# Designing a nanobody against a Chitinophaga glucosamidase-like protein

The target is a mannosyl-glycoprotein endo-beta-N-acetylglucosamidase-like domain-containing protein from Chitinophaga.

Target sequence: MFSRGWFCAVLCMLILFGNSAYSQSKNRYVSKYSETAIALMNETGIPASVILGIAMLESGMGTSKNARLLHNHFGIVGSNKLHKKKGVTYRSRYREFASDDASFQFFAKMVMKKKYYSKMKGDAKYKDWLKHMNNSGYSAAGHEWERRVAGMISRYKLYKLDEQMAYSKK

Starting nanobody, numbered sequentially along the chain: QVQLQESGGGLVQAGGSLRLSCAASGSIFSLLSMGWYRQAPGKQRELVAVIFRTMTLYADSVKGRFTISRDNAKNTVYLQMDSLRPEDTAVYYCNAISMKGRAERYWGQGTQVTVSS

Nothing here was measured in a lab: the structures and the effects on binding are all computational predictions.

## 1. M99L

The binder's M99, in CDR3, rests against I38 and A39 on a target helix. Swapping it for leucine is predicted to be tolerated, with no real gain, so the starting design remains the baseline.

L99 keeps A39 but lets go of I38, while the binder's S33 picks up a hydrogen bond to target E43. These small changes may offset each other.

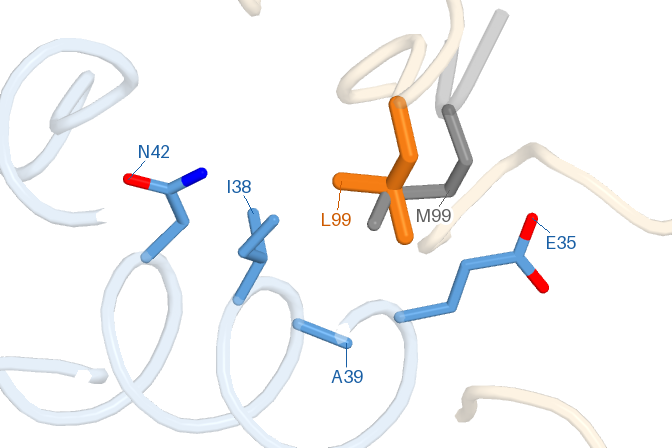
M99L beside target E35, I38, A39 and N42, with the old side chain in gray, the new one in orange and target residues in blue. Each close-up shows one of several predicted models, with close polar atoms joined by dashes; the discussion ignores those that don't recur across predictions.

## 2. M99I

The same methionine, lying against target I38 and A39, now becomes isoleucine. This design ranks better and becomes the baseline.

I99 holds both neighbors and also reaches target E35. Elsewhere in the binder, S33 hydrogen-bonds to target E43 and M55 meets target T36. The S33 bond also appeared with leucine, so fuller coverage of the helix is the likelier explanation here.

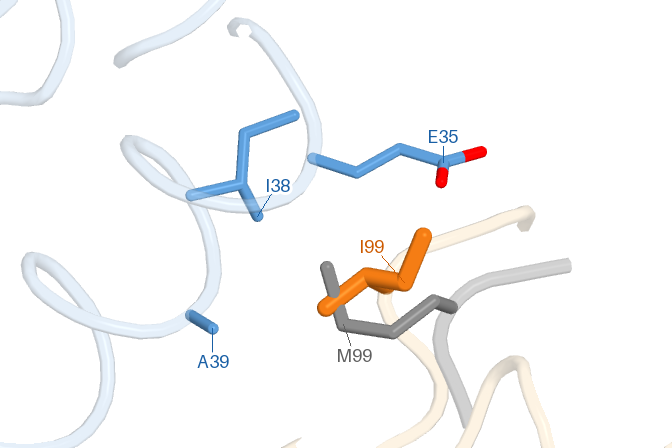
M99I with target E35, I38 and A39.

## 3. F52I/I97L

In the baseline, the binder's F52 in CDR2 touches target E35 and A39, and its I97 in CDR3 touches target N42 and A166. Together the swaps bring a large predicted gain, and both are carried forward.

I52 nestles against A39, L40 and E43, while L97 covers A39 and N42. The binder's L32 joins in at target E35 and A39, and its T56 forms a backbone hydrogen bond to target K109. Binder R53 gives up its salt bridge with E35, and I99 leaves A39.

A small alanine leaves room for other side chains to close in, and these aliphatic ones probably fit around A39 more snugly. Neither swap can be credited alone.

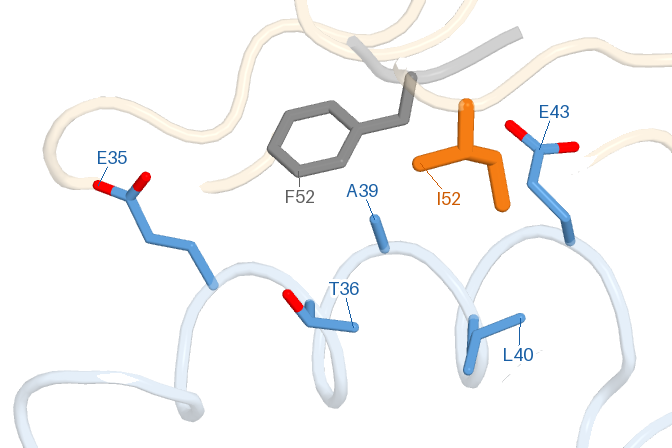
F52I with target E35, T36, A39, L40 and E43.

## 4. S98A/I99L

In the binder's CDR3, S98 has no lasting contact with the target, and I99 now touches only target E35. The pair of swaps is predicted to be advantageous, making this the new baseline.

A98 also stays clear of the target, but L99 turns to Q164, on a different target helix. The binder's R53 loses a hydrogen bond to target T36. Leucine at 99 offered nothing in design 1, so its value may depend on its new surroundings, or the gain may come from A98 shaping the loop.

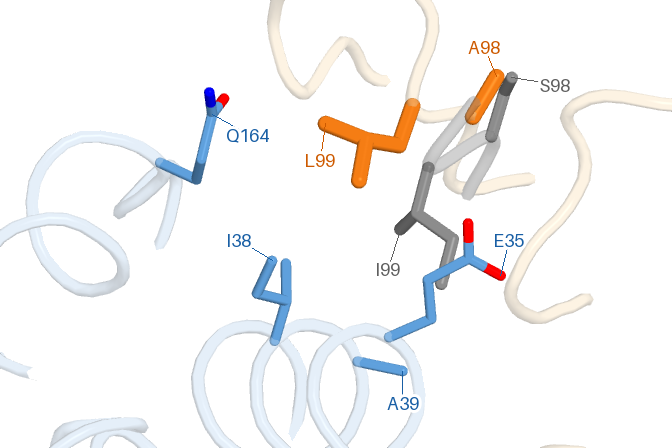
S98A/I99L with target E35, I38, A39 and Q164.

## 5. I52V/T54V

Both swaps fall in CDR2, where I52 sits against target A39, L40 and E43, and T54 hydrogen-bonds to target D101. Predicted affinity is much lower, and design 4 stays the baseline.

The shorter V52 no longer reaches L40. V54 has threonine's shape without its hydroxyl, and loses hold of the target. The binder's M55 also slips off target F104, although R53 regains its salt bridge with target E35 and L99 touches target I38. Lost packing, the lost hydrogen bond or both could be responsible.

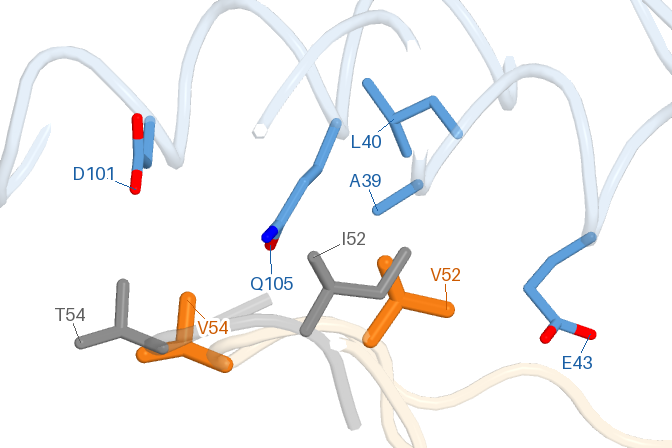
I52V/T54V with target A39, L40, E43, D101 and Q105.

## 6. L97W/R102S

The binder's L97 covers target A39 and N42, whereas its R102 only grazes target Q164. This design ranks far worse, and neither swap is kept.

W97 contacts I38 and A39 and hydrogen-bonds to E43, while S102 remains marginal. Around them, binder L32 loses target A39, M55 loses target F104, and G101 loses its backbone hydrogen bond to Q164. The bulky tryptophan may crowd its neighbors out of place, though losing the arginine could also matter.

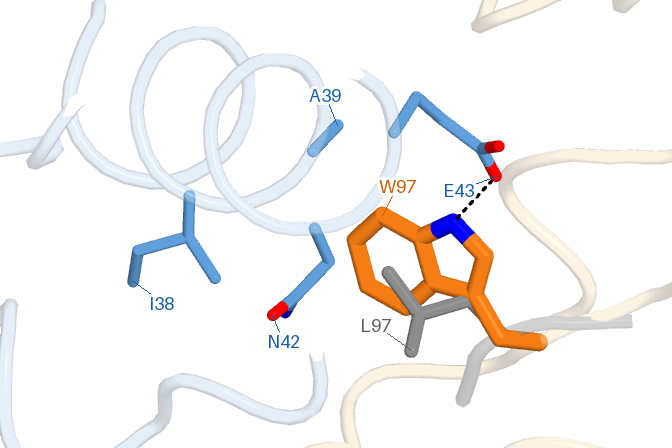
L97W with target I38, A39, N42 and E43.

## 7. T56S/R105F

The binder's T56 makes a backbone hydrogen bond to target Q105. Its R105, in CDR3, forms a salt bridge with target E43 and hydrogen-bonds to the backbone of target N42 and A166. Predicted affinity is about the same after the swaps, so the baseline stands.

S56 preserves the bond, which needs no particular side chain. F105 lies against N42, A166 and K170. The binder's framework Y37 also touches and hydrogen-bonds to target K170, and R53 bonds to target T36. These additions seem to compensate for the arginine's polar interactions.

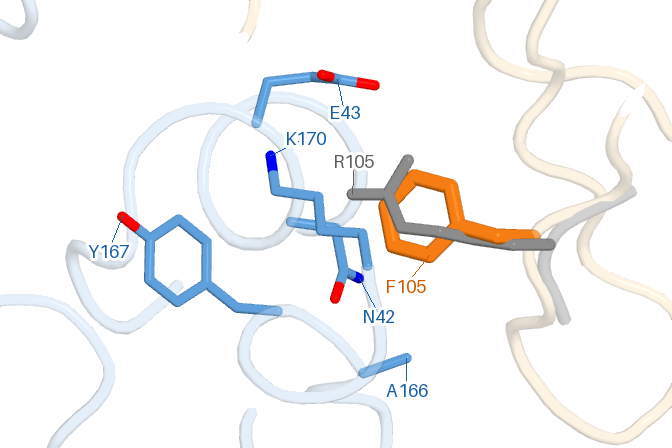
R105F with target N42, E43, A166, Y167 and K170.

## 8. T54Y/L99I

Binder T54 supplies a hydrogen bond to target D101, and binder L99 leans on target Q164. The result is a predicted loss, and the baseline is unchanged.

Y54 only brushes D101, and I99 trades Q164 for target I38. The binder's R53 gains a hydrogen bond to target T36. Tyrosine's hydroxyl probably sits too far out to replace threonine's, but the swap at 99 may share the blame.

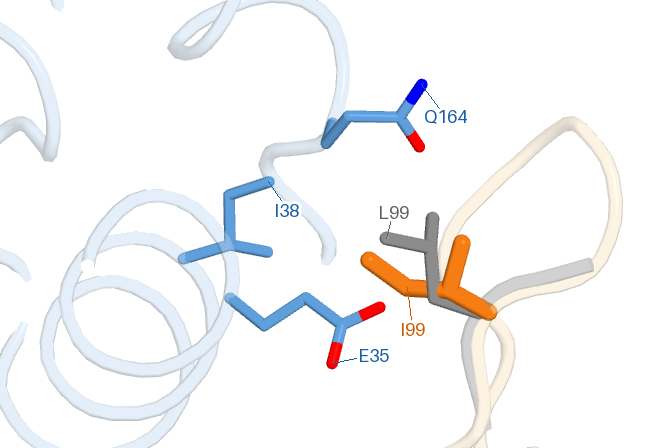
L99I with target E35, I38 and Q164.

## 9. I52W

Tryptophan replaces the binder's I52, which fits against target A39, L40 and E43. The swap is predicted to be severely damaging and is dropped.

W52 lies over E35, T36 and A39, much as the original phenylalanine did. Binder R53 again pairs with target E35 and L99 touches target I38, but T54 loses target D101 and M55 loses target F104. A large ring apparently cannot take isoleucine's place beside L40, and unsettles the rest of CDR2.

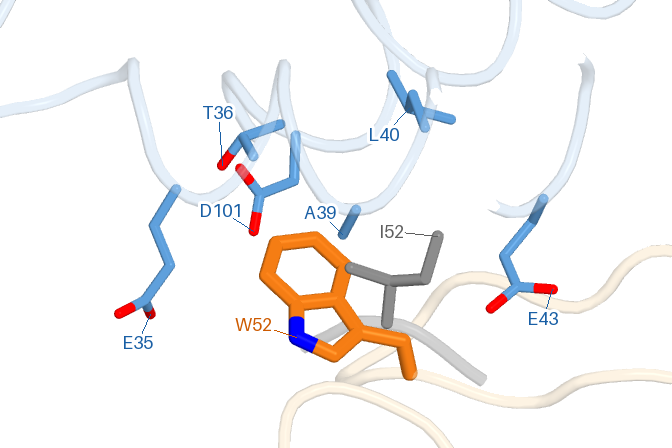
I52W with target E35, T36, A39, L40, E43 and D101.

## 10. S33Y/G101P

The binder's S33, in CDR1, hydrogen-bonds to target E43, and its G101, in CDR3, bonds to target Q164 through the backbone. The modelled affinity falls steeply, so the baseline holds.

Y33 retains the hydrogen bond and presses against A39 and E43. Binder L57 now meets E43 as well, but I52 loses it, and M55 leaves target F104. P101 has no stable contact. Tyrosine may displace I52, while proline restricts the backbone and lacks an amide hydrogen to donate. Either could explain the loss.

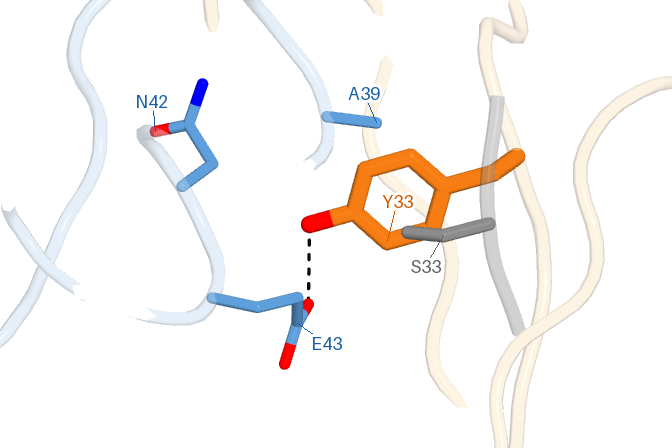
S33Y with target A39, N42 and E43.

## 11. L97S/R102F

These CDR3 swaps replace L97, which rests on target A39 and N42, and R102, which skims target Q164. The design ranks far below the baseline and is set aside.

The nanobody adopts a different pose, with S97 against target E35 and F102 against target K26. Removing leucine's hydrophobic bulk may undermine the original fit, or phenylalanine may favor another surface.

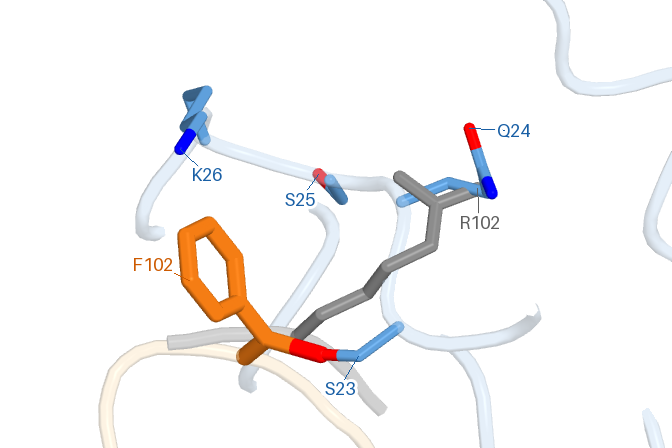
R102F with target S23, Q24, S25 and K26, the old binder laid onto the new pose.

## 12. G101S

The binder's G101 holds target Q164 by a backbone hydrogen bond. Serine is predicted to be tolerated without improving anything, and the baseline keeps its glycine.

S101 makes the same bond. This suggests there is room for a small side chain, provided the backbone can still do its job.

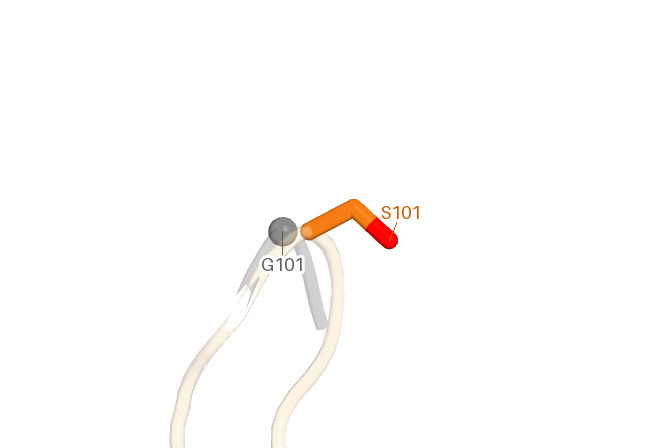
G101S, with no target residue close enough to be drawn.

## 13. I52P/L99V

Binder I52 contacts target A39, L40 and E43, and binder L99 contacts target Q164. This combination ranks far worse and is not carried forward.

The prediction does not settle on a reliable binding arrangement, so contacts cannot explain the result. Proline might distort CDR2, and both swaps shorten a side chain that touched the target.

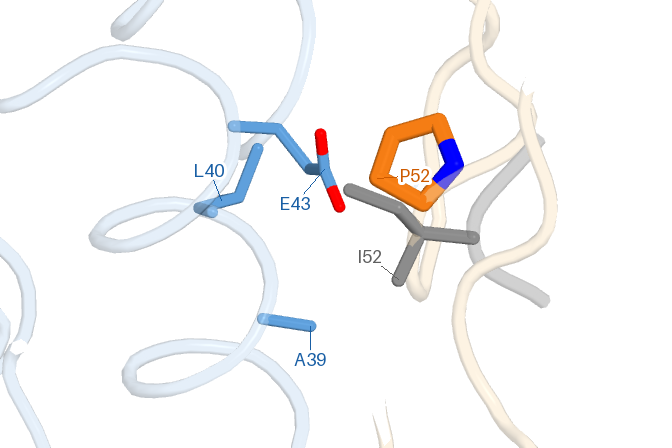
I52P laid onto the baseline's pose, with target A39, L40 and E43.

## 14. L57I

The binder's L57, in CDR2, lies against target K109. Isoleucine leaves predicted affinity essentially unchanged, and the baseline stays.

I57 touches target M112 instead. Exchanging one greasy contact for another appears to be an even trade.

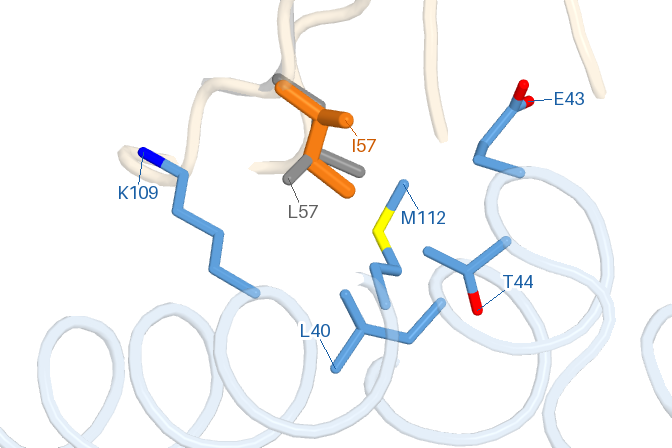
L57I with target L40, E43, T44, K109 and M112.

## 15. V50H/M55R

In CDR2, V50 touches target E43, while M55 tucks among target T36, L40, D101, F104 and Q105. The swaps produce a large predicted loss and are discarded.

No trustworthy pose emerges, so any explanation is tentative. Despite the nearby acidic D101, arginine would bring a charge up against hydrophobic L40 and F104. Histidine may also be too large for valine's place.

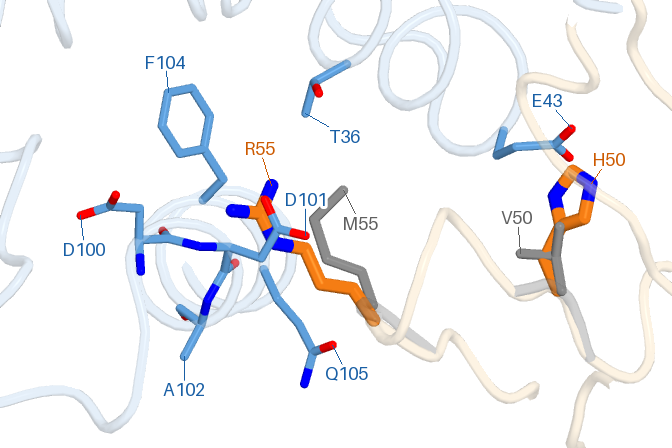
V50H/M55R laid onto the baseline's pose, with target T36, E43, D100, D101, A102, F104 and Q105.

## 16. R53Y

In the baseline, the binder's R53 lies against target D101 and forms a salt bridge with it. With tyrosine, predicted affinity is far lower, so arginine stays.

Y53 moves to target Q105. The salt bridge disappears, along with binder T54's hydrogen bond to D101 and M55's contact with target F104. The arginine's charge likely helps anchor this whole stretch of CDR2.

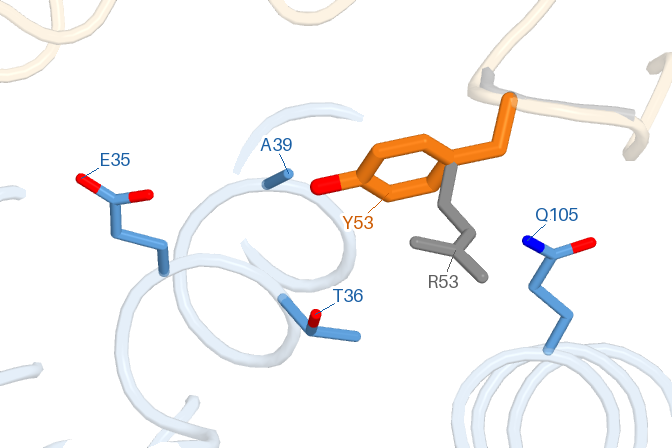
R53Y with target E35, T36, A39 and Q105, the old binder laid onto the new pose.

## The best design

Design 4 comes out on top, carrying F52I/I97L/S98A/M99L relative to the start. It ranks far better than the starting nanobody, and its interface is predicted with confidence.

Its sequence: QVQLQESGGGLVQAGGSLRLSCAASGSIFSLLSMGWYRQAPGKQRELVAVIIRTMTLYADSVKGRFTISRDNAKNTVYLQMDSLRPEDTAVYYCNALALKGRAERYWGQGTQVTVSS

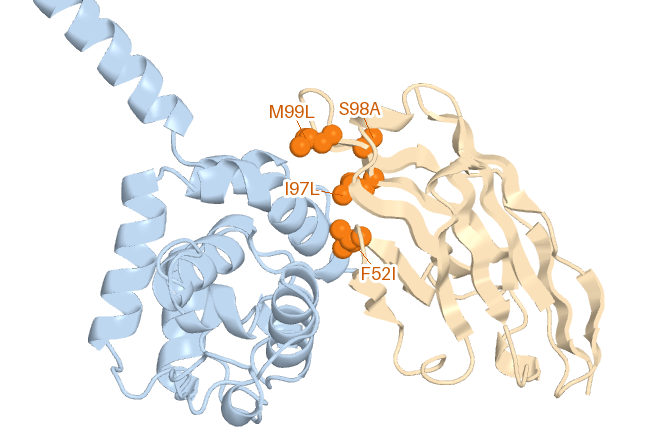
The final complex, with the target in pale blue, the binder in pale orange and the side chains that differ from the start as orange spheres.

## What this target wants

The predictions favor medium-sized aliphatic side chains on the target helix running from E35 to E43. The binder's L32, I52 and L97 surround target A39, with I52 also reaching L40. Target E43 takes hydrogen bonds from binder S33 and Y37, a contact from V50 and a salt bridge from R105.

In CDR2, they favor a positive charge at 53 and a short hydrogen-bond donor at 54, both facing target D101, followed by methionine at 55. That methionine's contact with target F104 is a useful sign of a good fit, since it vanishes in several of the poorest designs.

In CDR3, leucine at 99 and the backbone at 101 and 103 engage target Q164, although the preferred residue at 99 seems to depend on context. There is predicted latitude for isoleucine at 57, serine at 101 and the T56S/R105F pair, none of which brings a gain.

The clearest things to avoid, each tested alone, are tryptophan at 52 and tyrosine in place of R53. Paired swaps also caution against large rings at 33, 54 or 97, smaller residues at 52 or 97, proline at 52 or 101, and V50H/M55R. The predictions favor a snug fit that keeps CDR2 seated over extra bulk that adds a contact and disturbs its neighbors.